# Tuning a minibinder against an XRE-family regulator

The target is a transcriptional regulator with an XRE-family helix-turn-helix domain, from Gammaproteobacteria.

Target sequence: MSFPQRLAALRKERGLTQQQMADTIGVHISQLRRYEGGTTQPTIEVFRRIVLALSVSADMLLFDEGERGPDDRLKLQFEAVSKLDDKEREAVETVIAGVLHMHDAKRWQVATPSKNEPGTN

Starting binder: SAEKLGELDGVPVYAMEDEDADGNVTVVVWGPPRDKNGKPVSDEDFKNYLDVERTIPASEAKAEDEETAIAKAIAELMPLFVAKFEAAQ

Folding the sequences together gives this model.
């Protein structure tokens, strides 16, 4: 999906006309039409105004699903973690930190010529 | 997204449509963001945009095949665009 298509889809998802969207962003409707039509790309300054006015991430407008960020399985797990209470969340965070720390430690063990699996905790 | 209709003196001409929540369809015919001298128009210079538009009421769009209603609107807008384009030269 292209940027023009993503911009138009976001506008329609919010139930806005092109005039209402242009007013929200602070651009002339002719500018918005050209952005959604794909005949003109916004400047970085205008793009920043779009992102801020719509309260979306830049990634939502620039990239396809899964092109950036964690894969879909990890996304679903992180969404589930966000619903946990504080104690449960802290426990998950501790486990994640521990696994990442062990992963970093394994990079040092890869330099070892032995084929035996290293003892990791 | 915009659909290219053709060219007028080497300038591409586009059309697009947009439906609002009430089912009204706005059809727009427009050229590229260039002034009458062929110079690129900045995002801040709106007076040089060559846009003409018409809104088809939802009742009319529902009564006819929507593609037919849009084609009629484009046909009606094209002379207005040409007049605007010629005045801008």
């Amino acid at each position: 999906m292209s940027f023009p298509q993503r911009l138009a889809a976001l506008r329609k998802e919010r139930g806005l006309t092109q005039q209402q969207m242009a007013d929200t962003i602070g651009v002339h409707i002719s500018q918005l039409r050209r952005y959604e039509g794909g005949t003109t790309q916004p400047t970085i300054e205008v793009f920043r105004r779009i992102v801020l006015a719509l309260s979306v991430s830049a990634d939502m407008l620039l990239f396809d699903e899964g092109e950036r960020g964690p894969d879909d399985r990890l996304k679903l797990q992180f969404e589930a973690v966000s619903k946990l209470d504080d104690k449960e969340r802290e426990a998950v965070e501790t486990v994640i930190a521990g696994v990442l720390h062990m992963h970093d430690a394994k990079r040092w063990q890869v330099a070892t010529p032995s084929k035996n699996e290293p003892g990791t905790n | 997204s915009a659909e290219k209709l053709g060219e007028l003196d080497g300038v591409p001409v586009y059309a697009m449509e947009d439906e609002d929540a009430d089912g009204n369809v706005t059809v727009v015919v427009w050229g590229p963001p260039r002034d009458k001298n062929g110079k690129p128009v900045s995002d801040e210079d709106f007076k040089n945009y060559l846009d003409v538009e018409r809104t088809i009421p939802a009742s009319e769009a529902k009564a006819e095949d929507e593609e037919t209603a849009i084609a009629k609107a484009i046909a009606e807008l094209m002379p207005l665009f040409v007049a605007k384009f010629e005045a801008a030269q």

Every structure and binding change here is a computer prediction, not a lab measurement.

## Step 1: Val28, Asp43 and Asp51

The binder gets threonine in place of Val28, isoleucine in place of Asp43 and glutamine in place of Asp51. Val28, on the third strand, rests against the target's Arg33. Loop residue Asp43 hydrogen-bonds to the target's Gln31 and Tyr35, while Asp51 bonds to its Ser30 and Arg34.

This variant is predicted to engage the target far less strongly than the starting design, and no reliable pose emerges. Losing two acids beside an arginine-bearing helix may hurt, but no substitution is tested alone.

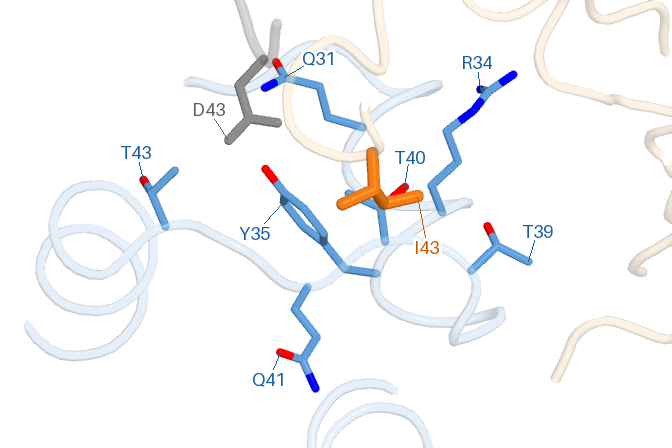
Isoleucine in place of Asp43, overlaid on the earlier pose near the target's Gln31 and Tyr35, with the old side chain gray, the new orange and target residues blue. Only one of the repeated predictions is pictured each time, with dashes for its possible hydrogen bonds; the text counts only contacts that most of the models share.

## Step 2: Val28

Back on the starting binder, isoleucine in place of Val28 enlarges the side chain touching the target's Arg33.

The predicted verdict is a roughly equivalent binder, so valine stays. Isoleucine makes the same contact, and its extra carbon apparently adds little.

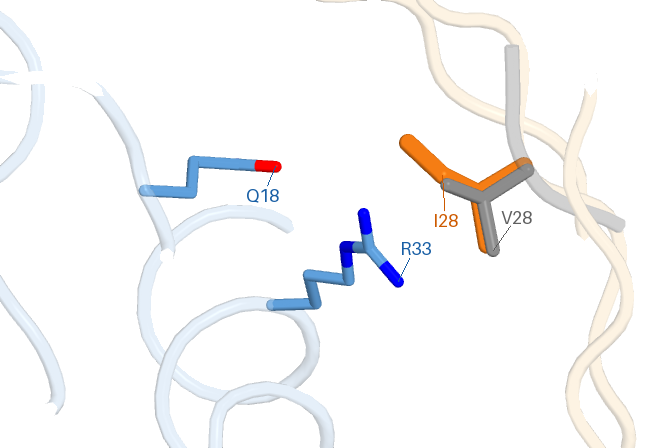
Isoleucine in place of Val28, with the target's Gln18 and Arg33.

## Step 3: Met16, Trp30 and Pro32

The binder takes tyrosine in place of Met16, aspartate in place of Trp30 and leucine in place of Pro32. Met16, on the second strand, lies against the target's Arg33 and Glu36. Trp30, on the third, covers the target's Arg34 and Thr39, and Pro32 grazes that same arginine.

The trio improves predicted affinity and becomes the running best. Tyr16 spreads across the target's Arg33, Arg34, Gly37 and Thr39, hydrogen-bonding to the threonine. Asp30 forms a salt bridge with the target's Arg34, which Leu32 only brushes. Tyrosine seems to take over the tryptophan's surface while aspartate supplies a complementary charge, though the credit cannot be divided.

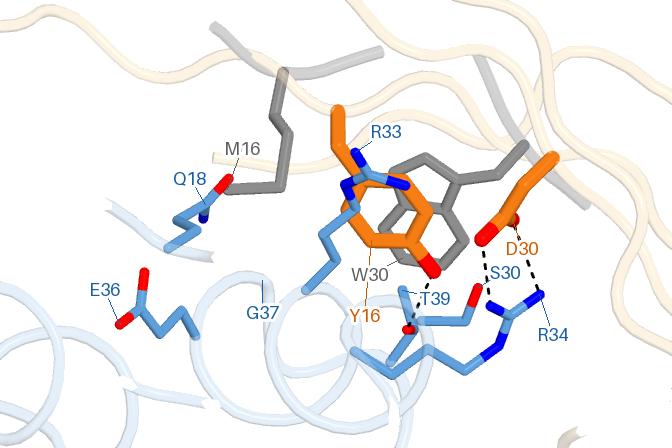
Tyrosine in place of Met16 and aspartate in place of Trp30, with the target's Arg33, Arg34, Gly37 and Thr39.

## Step 4: Gly31

Next comes proline in place of the binder's Gly31, a third-strand residue that now scarcely reaches the target's Arg34.

The variant is predicted to engage more strongly than the running best, and replaces it. Pro31 makes a backbone hydrogen bond to the target's Arg34, and the pose shifts. The binder's Leu32 settles on the target's Thr39 and Thr40, while its Phe46 leaves the target's His28 and Gln31. Proline's restricted backbone may favor this arrangement.

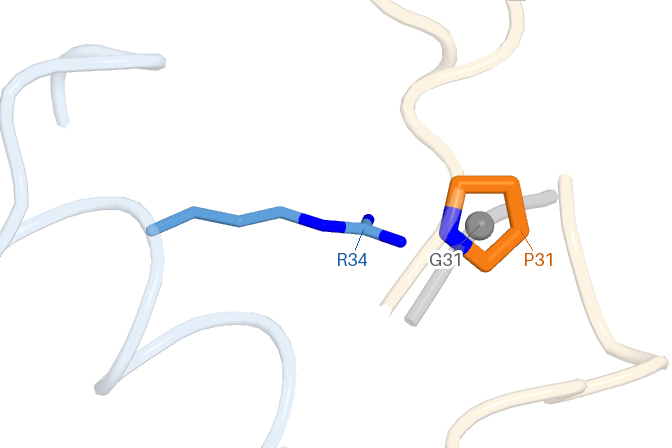
Proline in place of Gly31, beside the target's Arg34.

## Step 5: Ala2 and Val28

The binder receives leucine in place of Ala2, a loop residue against the target's Gly37, and arginine in place of Val28, which touches the target's Arg33.

The prediction is a badly impaired binder with no dependable pose, so both are dropped. Leucine may crowd a close backbone approach, or the new arginine may repel the target's.

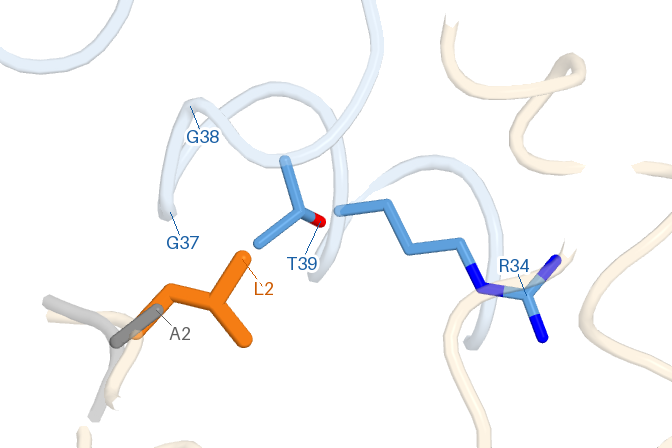
Leucine in place of Ala2, overlaid on the earlier pose near the target's Gly37 and Gly38.

## Step 6: Asp18, Glu19 and Pro31

This step puts asparagine in place of Asp18, tryptophan in place of Glu19 and asparagine in place of Pro31. On the binder's second strand, Asp18 forms salt bridges with the target's Arg11 and Lys12, and Glu19 makes a backbone hydrogen bond to that lysine. Pro31 bonds to the target's Arg34.

The set sharply weakens predicted affinity and is discarded, with no convincing complex to inspect. Neutralizing Asp18 is a plausible cause, though its companions could contribute.

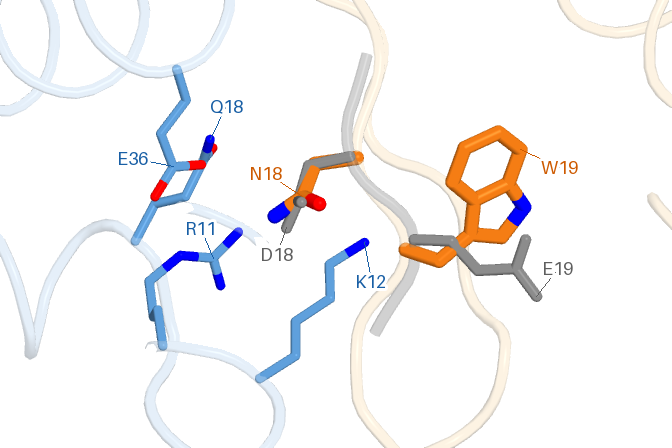
Asparagine in place of Asp18 and tryptophan in place of Glu19, overlaid on the earlier pose by the target's Arg11 and Lys12.

## Step 7: Val28 and Asp30

Lysine in place of Val28 and asparagine in place of Asp30 alter the binder's contact with the target's Arg33 and its salt bridge to Arg34, respectively.

Modelled engagement is far weaker than for the running best, which stands. No trustworthy pose appears. Both substitutions make the strand more positive opposite two arginines, a likely mismatch.

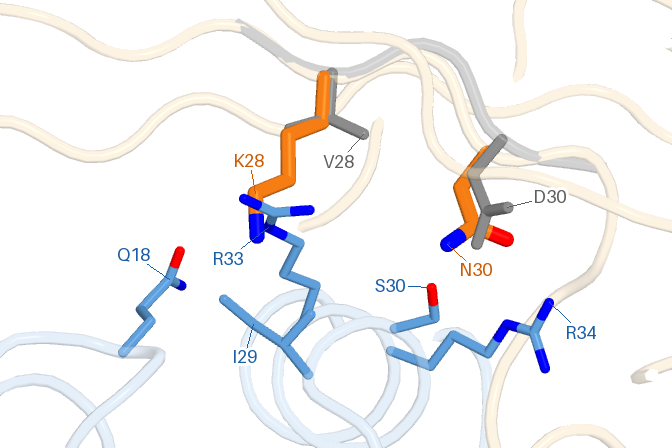
Lysine in place of Val28 and asparagine in place of Asp30, overlaid on the earlier pose near the target's Arg33 and Arg34.

## Step 8: Pro31

Here the binder has phenylalanine in place of Pro31, whose backbone bonds to the target's Arg34.

The computed verdict is about even, and proline is retained. Phe31 finds no lasting contact, and the pose moves. The binder's Phe46 returns to the target's His28 and Gln31, and its Tyr49 bonds to the target's Arg33, while Leu32 loses both threonines. One set of contacts seems to compensate for another, so proline is not the only option.

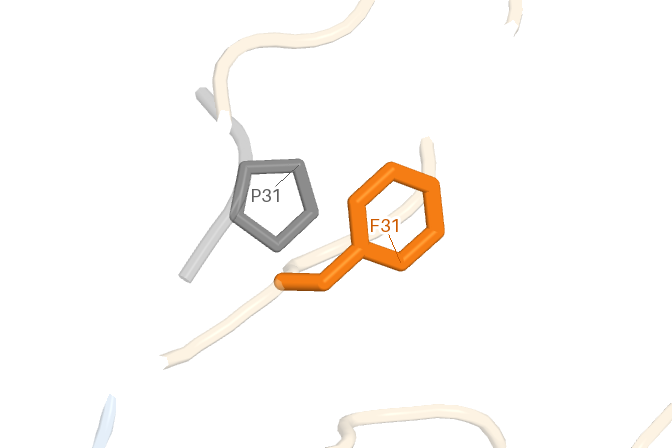
Phenylalanine in place of Pro31, with no target residue near enough to draw.

## Step 9: Val28 and Asp43

Isoleucine in place of Val28, beside the target's Arg33, is paired with phenylalanine in place of the binder's Asp43, which now leans on the target's Gln31.

The pair greatly weakens predicted affinity, yields no credible pose and is set aside. Isoleucine was tolerated in step 2, albeit on an earlier design, so suspicion falls on the bulky ring entering a polar patch.

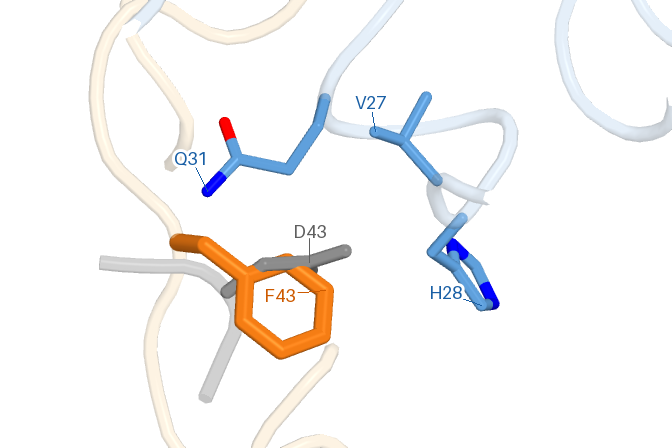
Phenylalanine in place of Asp43, overlaid on the earlier pose near the target's Val27, His28 and Gln31.

## Step 10: Val29 and Asp30

The binder gets leucine in place of Val29, which has no consistent target contact, and tryptophan in place of Asp30, the partner of the target's Arg34.

The variant is predicted to engage less strongly than the running best and is not kept. Leu29 stays out of contact. In a shifted pose, Trp30 covers the target's Arg33, Arg34, Gly37 and Thr39, while the binder's Tyr16 loses both arginines and its hydrogen bond. The rings appear to compete for one surface, and the Asp30 salt bridge is gone too.

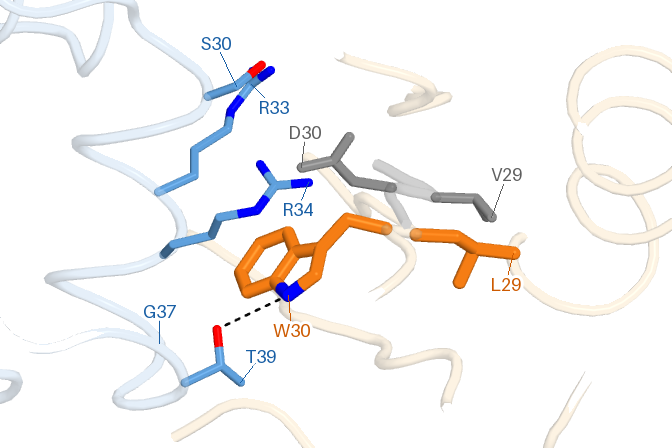
Leucine in place of Val29 and tryptophan in place of Asp30, with the target's Arg33, Arg34, Gly37 and Thr39.

## Step 11: Tyr16 and Asp43

The substitutions are asparagine in place of Tyr16 and isoleucine in place of Asp43. The binder's tyrosine spans the target's Arg33, Arg34, Gly37 and Thr39, and its aspartate touches the target's Gln31.

The predicted result is a severely impaired binder without a settled pose, so neither stays. Asparagine probably cannot cover the ring's footprint, and a greasy residue at 43 is again suspect.

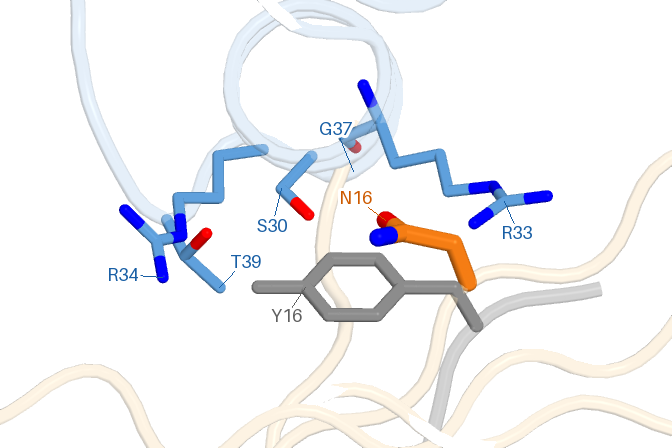
Asparagine in place of Tyr16, overlaid on the earlier pose by the target's Arg33, Arg34, Gly37 and Thr39.

## Step 12: Asp18

Glutamate in place of the binder's Asp18 lengthens the acid that pairs with the target's Arg11 and Lys12 and sits near its Gln18 and Glu36.

This drastically weakens predicted affinity and leaves the pose unresolved, so aspartate remains. Charge alone is evidently not enough. The longer chain may overshoot its partners or stray toward the target's negative Glu36.

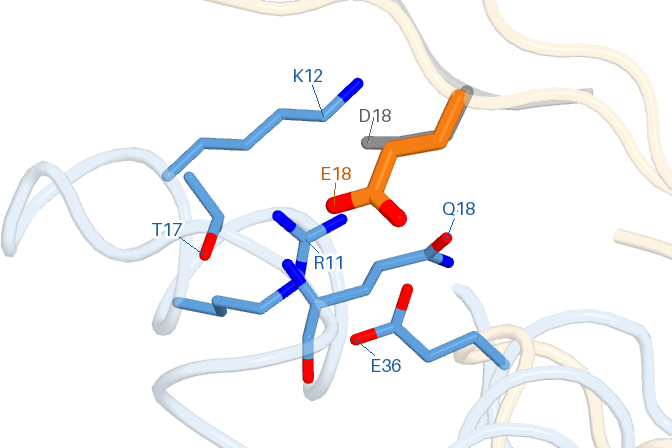
Glutamate in place of Asp18, overlaid on the earlier pose among the target's Arg11, Lys12, Gln18 and Glu36.

## Step 13: Ser1 and Asp51

The binder takes proline in place of Ser1, which skims the target's Gly37, and phenylalanine in place of Asp51, now hydrogen-bonded to the target's Ser30 and salt-bridged to its Arg33.

The variant is predicted to engage more strongly and becomes the running best. Both new residues touch only lightly, Pro1 at the target's Gly37 and Phe51 at its His28, Ser30 and Arg33. Elsewhere, Ala2 gains a backbone-to-backbone hydrogen bond with the target's Gly37, Pro33 meets the target's Arg34, and Asp43 bonds to the target's Thr40. Pro31 loses its bond. The benefit seems indirect and cannot be assigned to either substitution.

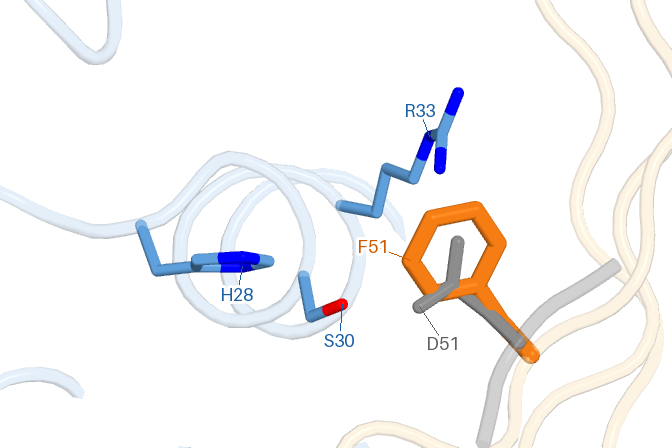
Phenylalanine in place of Asp51, near the target's His28, Ser30 and Arg33.

## Step 14: Tyr16

Serine in place of the binder's Tyr16 keeps a hydroxyl but removes the ring lying across the target's Arg33, Arg34, Gly37 and Thr39.

The computed verdict is a much poorer binder with no reliable pose, and tyrosine stays. This lone substitution suggests that size and reach matter here, consistent with step 11.

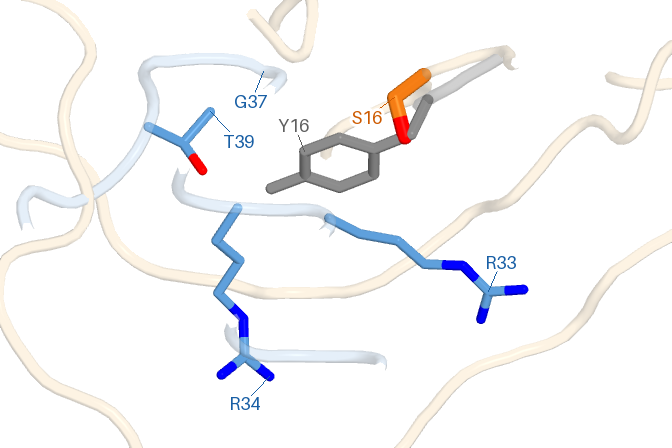
Serine in place of Tyr16, overlaid on the earlier pose with the target's Arg33, Arg34, Gly37 and Thr39.

## Step 15: Glu17

Aspartate in place of the binder's Glu17 shortens a second-strand residue with no stable target contact.

It weakens predicted affinity and is dropped. Asp17 makes no steady contact either, yet the new contacts of Ala2, Pro33 and Asp43 from step 13 vanish, while Pro31 regains its bond. Aspartate generally suits strands less well, which might unsettle the sheet.

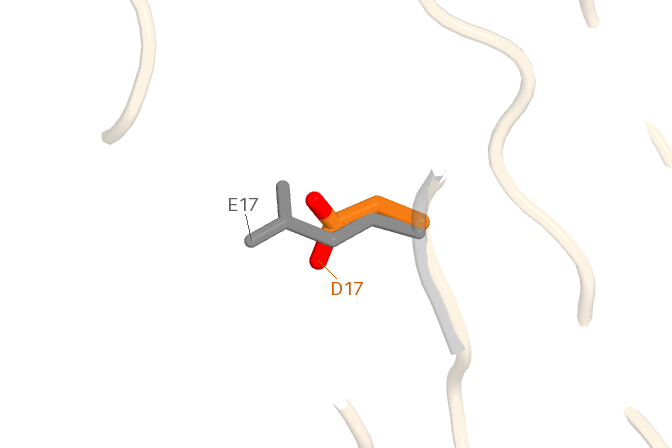
Aspartate in place of Glu17, with no target residue close enough to show.

## Step 16: Glu44

The binder has glutamine in place of Glu44, a loop residue in faint contact with the target's Gln31, Thr43 and Val46.

Predicted engagement is weaker than for the running best, so glutamate stays. Gln44 grazes only the target's Gln31, and neighboring Asp43 lets go of the target's Thr40. Glutamate may help position this loop, though its own slight contacts explain little.

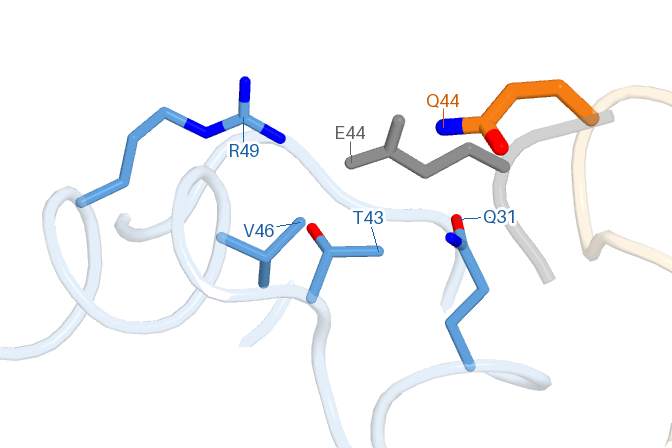
Glutamine in place of Glu44, with the target's Gln31, Thr43, Val46 and Arg49.

## Step 17: Glu19, Asp22 and Glu44

The binder receives aspartate in place of Glu19, asparagine in place of Asp22 and aspartate in place of Glu44. Glu19 has a backbone hydrogen bond to the target's Lys12, Asp22 makes no regular contact, and Glu44 lightly touches the target's Gln31, Thr43 and Val46.

The prediction is a heavily impaired binder with no dependable pose, and the set is rejected. The contacts do not explain why such conservative substitutions cost so much.

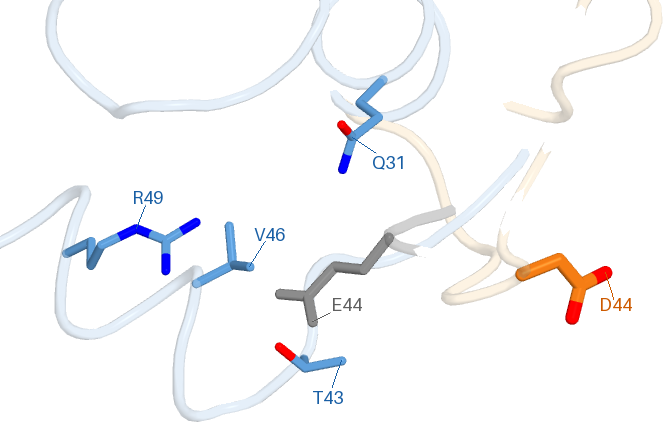
Aspartate in place of Glu44, overlaid on the earlier pose near the target's Gln31, Thr43, Val46 and Arg49.

## What this target wants

The best design overall comes from step 13, carrying Pro1, Tyr16, Asp30, Pro31, Leu32 and Phe51. It has a confidently modelled interface and is predicted to bind far better than the start.

Final binder: PAEKLGELDGVPVYAYEDEDADGNVTVVVDPLPRDKNGKPVSDEDFKNYLFVERTIPASEAKAEDEETAIAKAIAELMPLFVAKFEAAQ

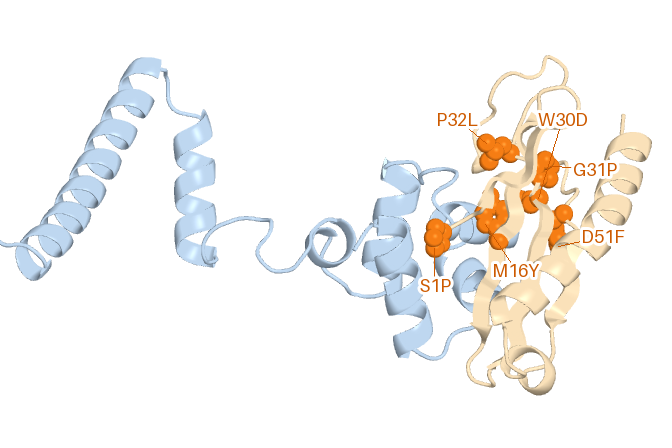
The final complex, with the target pale blue, the binder pale orange and side chains that differ from the start as orange spheres.

The predictions favor acids facing the target's basic residues. Binder position 18 needs a short aspartate for the target's Arg11 and Lys12. Asp30 and Asp43 pair with the target's Arg34, and Glu53 with its Arg33. Not every acid is essential, since Asp51 gives way to phenylalanine.

They also favor a large side chain at binder position 16, with tyrosine covering the target's Arg33, Arg34, Gly37 and Thr39. Around it, the binder does well with valine at 28, proline at 31, Leu32 and Pro33 on the target's Thr39 and Thr40, and a small Ala2 against the target's Gly37.

Avoid shrinking Tyr16, lengthening Asp18, or changing Glu17 to aspartate or Glu44 to glutamine, each of which lowers predicted affinity alone. Positive charge at 28, a competing ring at 30 and hydrophobic residues at 43 also look unfavorable, though that evidence comes only from combined substitutions.